Target, a RusA family crossover junction endodeoxyribonuclease from Actinomycetes: MKFTVIGLPVSQGSKRHVGRGIMVESSKNLRPWRDSVTAEARIARDGQMDGALLVACDFYLPRPKGHYGTGRNQGVLKPTAPRHPAKKPDIDKLARAILDALSAAGVYGDDAQVVRLEATKHYVTEHEADPLDVPGVIVTVSQTRSTR

Starting design, a 68-residue minibinder: QEEDEEEEFEESFEAMQQILVSLYNLAEEAGSERAREEYQRLREYILGMMRQYYKAWERRQRRQSRRQ

Predicted structure:
């Protein structure tokens, strides 16, 4: 199965003060993201998957404005702009939220069934060939073909 | 300042995600085929708004890089 979730990917354990003495931390932001993943997974699900599974997650994060040039190079990526988001959020914590959401959606009975996890962070791109032109994640869940 | 703009974007985008989740939960609680159909229509509308909001924000980021 394969599905897309549009939203800002959130990792487990992020906390922020939002002002006004409010201590509504990252659990607020994590729950909407995980619930969004769960909802999309339920829509895409065609029964529970048995056996050994591969999960692949491709996260797309917004690019900071500092990566773009100025003047004659406006809107053009700087030569020094990073290709991948080598900063927070941590990829393992992003993937953890996906695995928990898949379990909550009933895609599999136990995440111990996942024998291979592939996770990648990308910046959102705007070219026609790009898989996503907005922040989000593309999730693929497949069975490993072990006939022997 | 750059961090403040990213924070404002993140909060606004997440607010729209929260609306989607709340609508999904209401439709599931109702449990009727009509409620799920209404959710699908609202979902498409809100996802469209999220895309437009992101693209407007991203255009402003590129325009600010153009300044000076």
């Amino acid at each position: 199965m394969k599905f897309t979730v549009i939203g800002l990917p959130v990792s487990q354990g992020s906390k922020r003060h939002v002002g006004r003495g409010i201590m509504v931390e990252s659990s607020k932001n994590l729950r909407p993201w995980r619930d969004s993943v769960t909802a999309e997974a339920r829509i895409a699900r065609d029964g529970q998957m048995d056996g050994a599974l591969l999960v692949a997650c491709d996260f797309y994060l917004p690019r900071p404005k500092g990566h773009y040039g100025t003047g004659r190079n406006q809107g053009v990526l700087k030569p020094t702009a990073p290709r991948h988001p080598a900063k927070k959020p941590d990829i393992d914590k992003l993937a953890r939220a996906i695995l928990d959401a898949l379990s909550a959606a009933g895609v599999y009975g136990d995440d111990a069934q996942v024998v291979r996890l592939e996770a990648t962070k990308h910046y959102v791109t705007e070219h026609e060939a790009d898989p996503l032109d907005v922040p989000g994640v593309i999730v693929t869940v497949s069975q490993t073909r072990s006939t022997r | 300042q750059e961090e403040d703009e990213e924070e404002e974007f993140e909060e606004s985008f997440e607010a729209m995600q929260q609306i989607l989740v709340s609508l999904y939960n209401l439709a599931e609680e109702a449990g009727s085929e009509r409620a799920r159909e209404e959710y699908q229509r609202l979902r498409e509308y809100i996802l469209g708004m999220m895309r437009q909001y992101y693209k407007a924000w991203e255009r402003r980021q590129r325009r600010q890089s153009r300044r000076q």

The binder lays two helices across the target. The first runs past the target's Gly7 and Leu8 toward a helical stretch from Asn29 to Ile43. The second crosses the target's Ile6 and reaches loops bearing Pro62, Lys65, Tyr68 and Val134. All structures and binding effects here are computed, and none has been measured. Each candidate edits the working design, the best binder so far, and is compared with it.

What does Glu11Arg/Tyr24Ala do to the starting design? Predicted affinity hardly moves, so neither edit is kept. Binder position 11 has no lasting contact with either charge. Tyr24 rests on the target's Ala39, which the shorter alanine only grazes, and hydrogen bonds from the binder's Gln17 and Gln64 disappear. The large ring seems dispensable here.

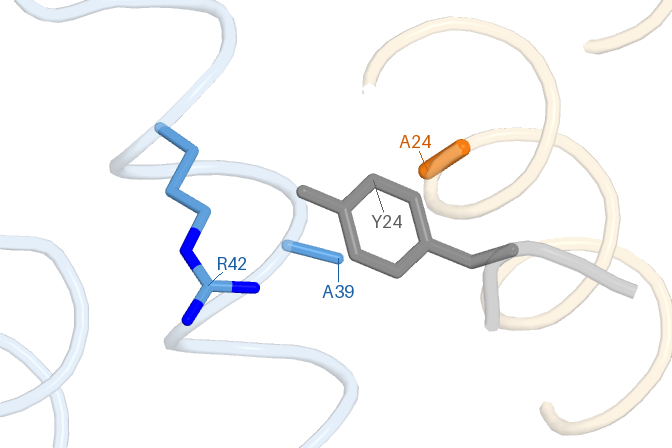
Tyr24Ala beside the target's Ala39 and Arg42, with the old side chain gray, the new one orange and target residues blue. Only one of the repeated predictions is pictured each time, with dashes for its possible hydrogen bonds; the description keeps to bonds found in a majority of the models.

How does Glu10Gln fare? It leaves predicted binding about the same and is set aside. Glutamate and glutamine are nearly the same size, and both lie against the target's Leu8, so this first-helix contact appears not to need a charge.

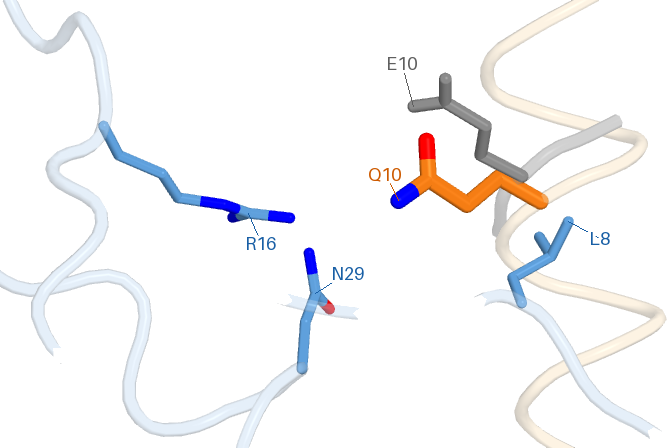
Glu10Gln with the target's Leu8, Arg16 and Asn29.

What comes of Arg43Lys, in the second helix? Predicted affinity is essentially unchanged, and arginine stays. Lysine preserves the salt bridge to the target's Glu40, suggesting that either positive side chain serves. The binder's Tyr24 also reaches the target's Arg42 and Ile43, with no evident benefit.

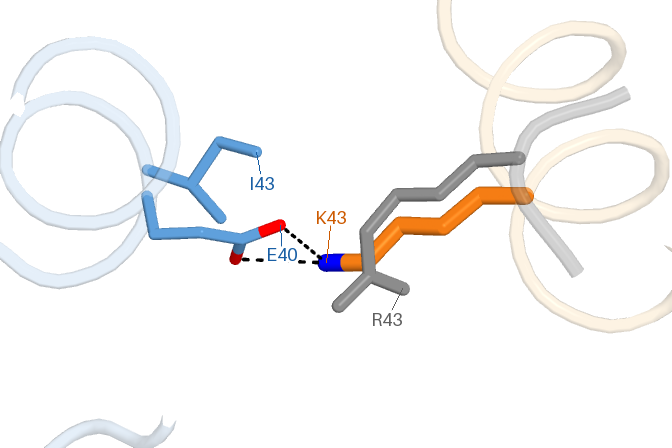
Arg43Lys near the target's Glu40 and Ile43.

What happens with Phe9Leu/Tyr54Asp? The pair is predicted to impair binding severely and is rejected. In the working design, Phe9 touches the target's Pro62, while Tyr54 covers the target's Val124, Val134 and Pro135. The candidate cannot be placed reliably, so its contacts are unknown. Shrinking one ring and replacing the other with a charge plausibly undermines this nonpolar patch, though the blame cannot be divided.

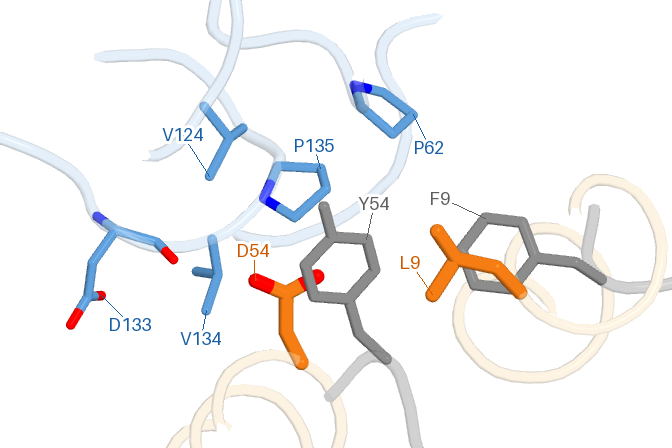
Tyr54Asp and Phe9Leu with the target's Pro62, Val124, Val134 and Pro135.

What is the effect of Phe9Lys? Predicted affinity decreases, and phenylalanine stays. Again there is no trustworthy model of the complex, but this time the loss belongs to a single edit. A flexible, charged chain is probably a poor substitute for a flat nonpolar ring against the target's Pro62.

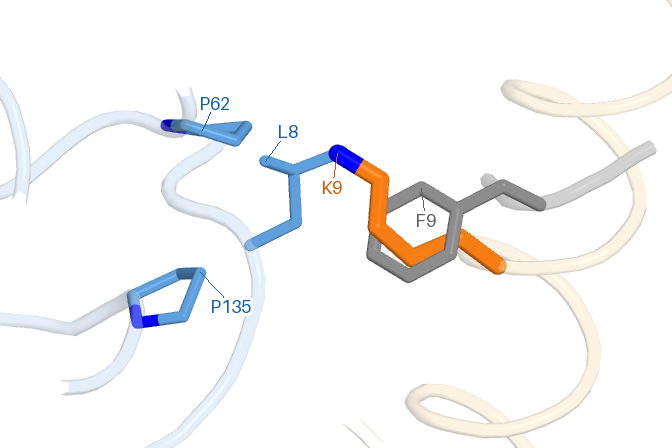
Phe9Lys among the target's Leu8, Pro62 and Pro135.

Where does Gln17Leu/Tyr24Val lead? It is predicted to impair binding and is dropped. Gln17 lies against the target's Gly7 and hydrogen-bonds to the backbone of its Leu8, while Tyr24 meets the target's Ala39. The new arrangement is uncertain. Leucine cannot make that bond, and valine is less suited to helices, but either explanation is conjecture.

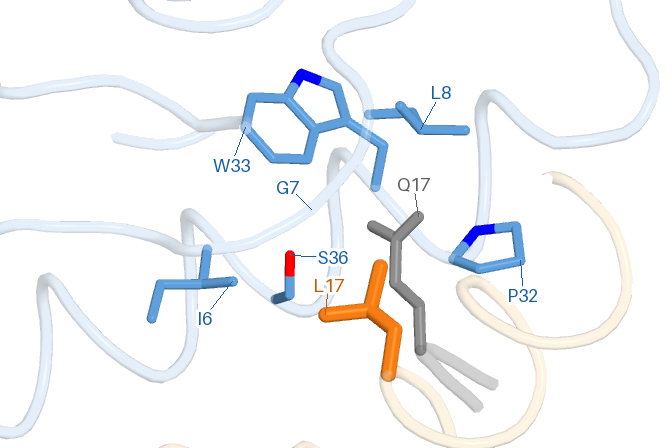
Gln17Leu near the target's Gly7, Leu8, Trp33 and Ser36.

How does Arg51Tyr/Arg66Tyr compare? Predicted affinity stays about level, so the working design stands. Tyr51 retains arginine's contact with the target's Val134 and adds a hydrogen bond to its Asp133. Near the binder's end, Tyr66 gives up a hydrogen bond to the target's Gln74 and settles against its Thr70. Gains and losses may cancel.

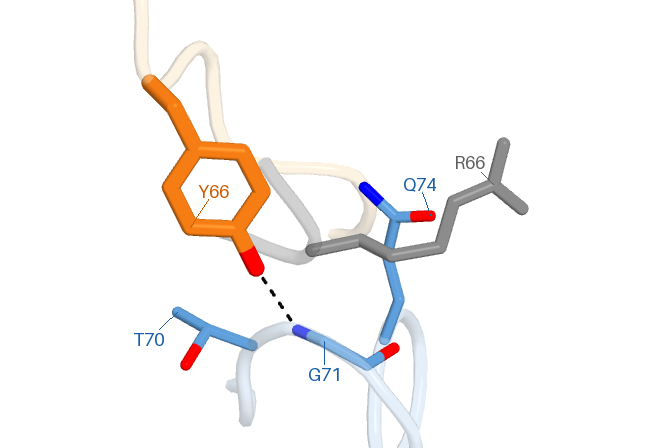
Arg66Tyr with the target's Thr70, Gly71 and Gln74, the old binder overlaid on the new pose.

What does Glu6Lys/Arg62Ile bring? There is no clear change in predicted binding, and neither edit is adopted. Glu6 only brushes the target's Pro64, and lysine finds no regular partner. Ile62 keeps arginine's contact with the target's Tyr68 but loses the touch on its Gly75 and the salt bridge to its Glu126. That bridge therefore looks nonessential.

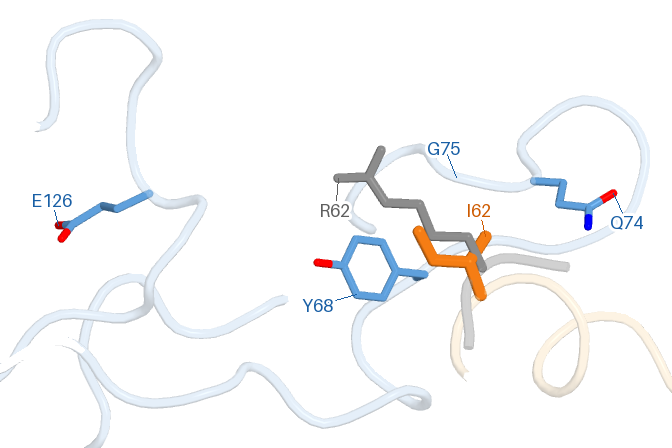
Arg62Ile with the target's Tyr68, Gln74, Gly75 and Glu126.

How does Phe9Ala/Gln17Arg turn out? Predicted affinity decreases, and the candidate is discarded without yielding a dependable pose. Alanine removes the ring that meets the target's Pro62, and arginine brings bulk and charge beside the target's Gly7 and Leu8. Every replacement of Phe9 has accompanied a loss, although Arg17 may contribute here.

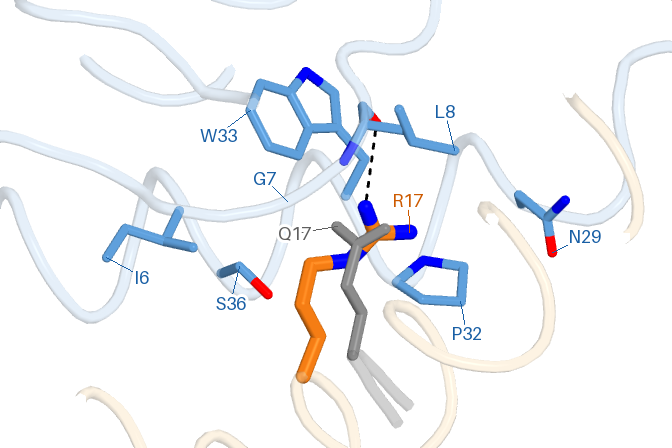
Gln17Arg near the target's Gly7, Leu8, Pro32 and Trp33.

What follows from Tyr39Asp/Tyr54Phe? These second-helix edits are predicted to impair binding and are not kept. Tyr39 only skims the target's Ile43, whereas Tyr54 sits on the target's valine and proline patch. The new contacts are unresolved. Aspartate might be repelled by the target's Glu40, or the hydroxyl of Tyr54 might matter.

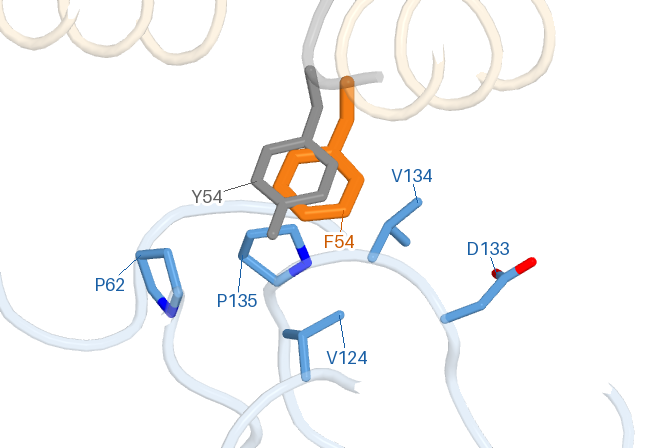
Tyr54Phe with the target's Pro62, Val124, Val134 and Pro135.

What does Leu47His do? It is predicted to improve binding and becomes the working design. Histidine, like leucine, lies against the target's Ile6, and the binder's Phe13 now also reaches the target's Val134. A flat ring may seat the helices better, although the contacts at position 47 do not themselves explain the gain.

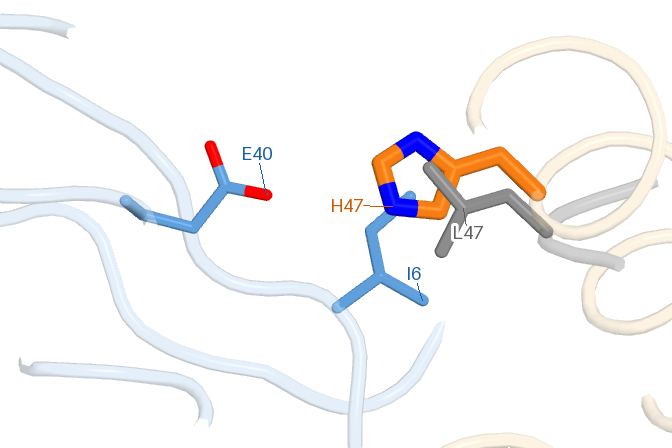
Leu47His beside the target's Ile6 and Glu40.

How does Glu2Asp/Glu14Ile perform? Predicted affinity increases, and both edits carry forward. Asp2 maintains the salt bridge to the target's Lys65. Glu14 by now only grazes the target's Val10 and Asn29, whereas isoleucine nestles against its Asn29 and Pro32. The binder's Gln18 also meets that proline. Better nonpolar packing is a likely explanation, but neither edit is tested alone.

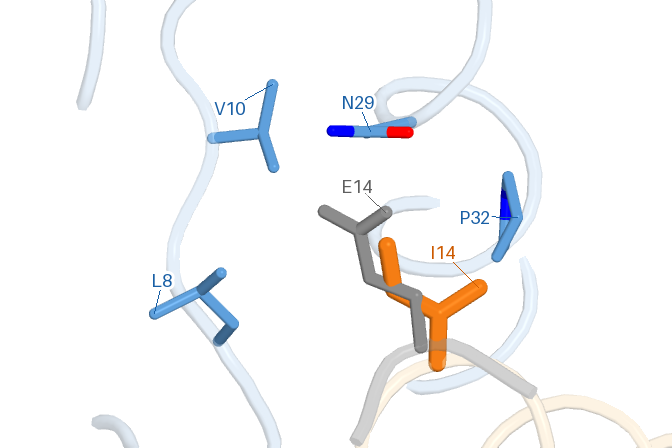
Glu14Ile with the target's Leu8, Val10, Asn29 and Pro32.

What results from Tyr24Ala/Glu58Lys/Arg62Ile/Arg66Gly? Together they are predicted to improve binding, and all join the working design. Glu58 hydrogen-bonds to the target's Tyr68 but sits near its similarly charged Glu126. Lysine removes that likely repulsion, leans on the same tyrosine and bonds to the backbone of the target's Arg63. Gly66 replaces a now unengaged arginine and makes a backbone hydrogen bond with the target's Gly71.

Ile62 still meets the target's Tyr68, while Ala24 gives up most of the ring's packing. Elsewhere, the binder's Tyr39 gains a hydrogen bond to the target's Glu40, and the binder's Gln17 switches its bond to the target's Ser36. Ala24 and Ile62 appeared earlier in neutral pairs, which hints at Lys58 or Gly66 without isolating either.

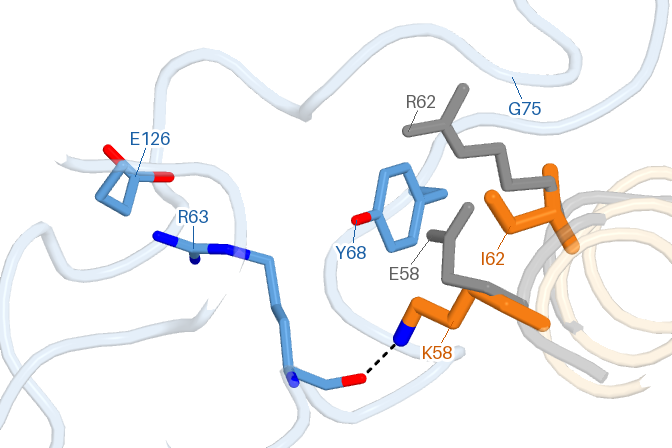
Arg62Ile and Glu58Lys with the target's Arg63, Tyr68, Gly75 and Glu126.

Where does Gln17Met/Ser65Ala take the design? Predicted affinity increases, so both are retained. Methionine trades the hydrogen bond to the target's Ser36 for contact with its Trp33, while still touching its Gly7. Ala65 stays against the target's Lys65 but loses serine's bonds to the target backbone. A flexible nonpolar chain may fit position 17 better than branched leucine or charged arginine, though those came with different partners in an earlier design.

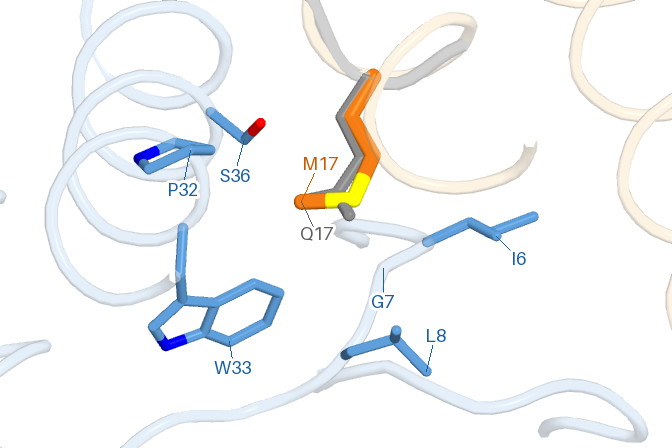
Gln17Met with the target's Gly7, Leu8, Trp33 and Ser36.

What about Gln1Ser/Gln40Leu? The pair is predicted to improve binding and enters the working design. Binder position 1 stays unengaged, and Leu40, like glutamine, merely brushes the target's Ile43. The binder's Arg43 even loses a bond to the backbone of the target's Thr4. The contacts do not account for this gain.

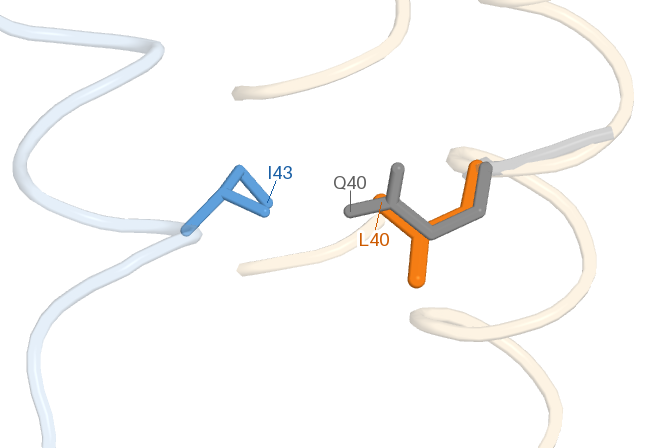
Gln40Leu beside the target's Ile43.

How does Tyr39Phe/Lys58Met work out? Predicted affinity decreases, and the working design is unchanged. Phe39 still touches the target's Ile43 but lacks the hydroxyl that bonds to its Glu40. Methionine cannot reproduce lysine's bond to the backbone of the target's Arg63 and nearly loses touch with its Tyr68. Either missing polar group could be responsible, and some first-helix packing is lost too.

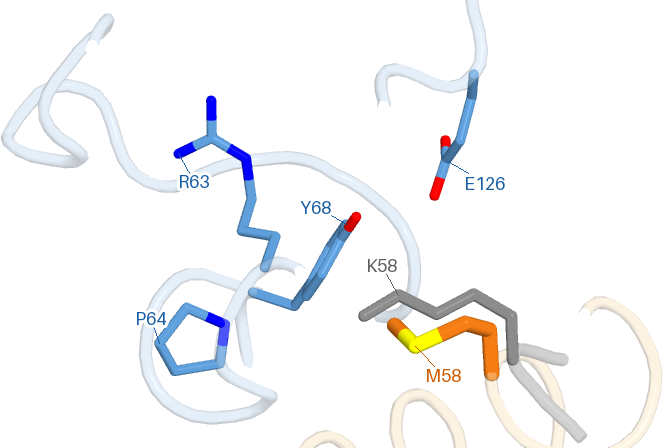
Lys58Met with the target's Arg63, Pro64, Tyr68 and Glu126.

What difference does Glu28Leu/His47Tyr make? Predicted binding holds roughly steady, and the edits are left behind. Leu28 keeps contact with the target's Arg42 and Ile43 but forfeits glutamate's salt bridge to that arginine. Tyr47 remains against the target's Ile6 and adds a hydrogen bond to its backbone. The effects may offset each other, and either ring seems acceptable at position 47.

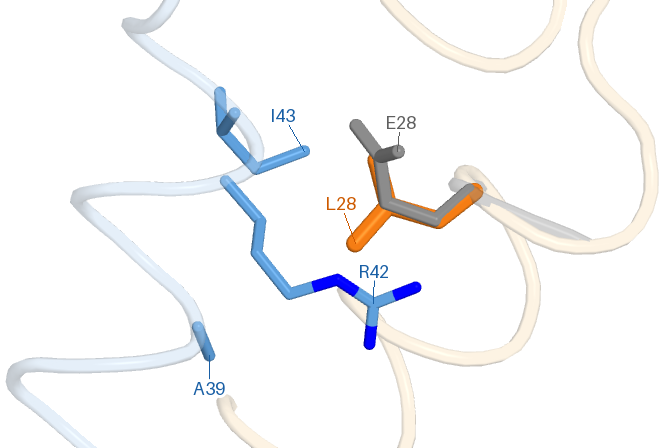
Glu28Leu near the target's Ala39, Arg42 and Ile43.

What happens with Tyr39Phe/Tyr54Phe/Lys55His/Gly66Asn? The combination is predicted to impair binding and is rejected. Phe39 again loses the bond to the target's Glu40, and His55 replaces a salt bridge to the target's Asp133 with a hydrogen bond. Phe54 keeps tyrosine's packing and adds the target's Pro62, while Asn66 bonds to the target's Gly71 and Gln74. These additions evidently do not compensate. Tyr39Phe recurs in losing candidates, which makes it a suspect, but it is never tested alone.

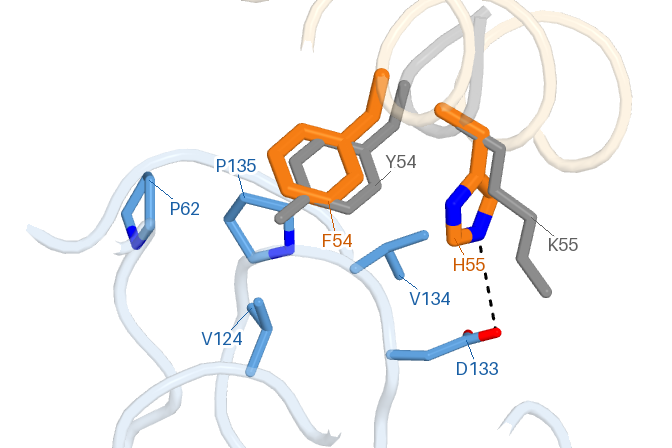
Tyr54Phe and Lys55His with the target's Val124, Asp133, Val134 and Pro135.

The best design overall carries Gln1Ser/Glu2Asp/Glu14Ile/Gln17Met/Tyr24Ala/Gln40Leu/Leu47His/Glu58Lys/Arg62Ile/Ser65Ala/Arg66Gly. Its predicted affinity is far higher than that of the starting design, and its interface is modelled with confidence.

Final design: SDEDEEEEFEESFIAMMQILVSLANLAEEAGSERAREEYLRLREYIHGMMRQYYKAWKRRQIRQAGRQ

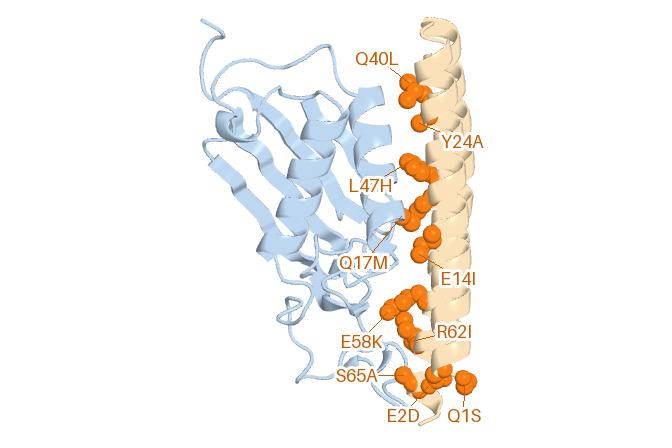
The whole final complex, with the target pale blue, the binder pale orange and side chains that differ from the start as orange spheres.

The predictions favor a binder that covers this target's nonpolar surface with rings and hydrophobic chains. On the binder, Phe9 and Phe13 finish against the target's Leu8, His47 and Met50 against its Ile6, and Tyr54 over its Val124, Val134 and Pro135. Single edits support keeping phenylalanine at position 9 and choosing histidine over leucine at 47. Combined edits favor Ile14 against the target's Pro32 and Met17 against its Trp33.

Around that core, the models favor matched polar groups on the binder: Tyr39 and a positive residue at 43 for the target's Glu40, Lys55 for its Asp133, Lys58 for the backbone of its Arg63, and an acid at position 2 for its Lys65. Binder positions 10, 24 and 62 appear more forgiving. The predictions argue against lysine at position 9 and, less directly, against shrinking that ring, replacing Tyr39 or Tyr54, or removing the charge of Lys58.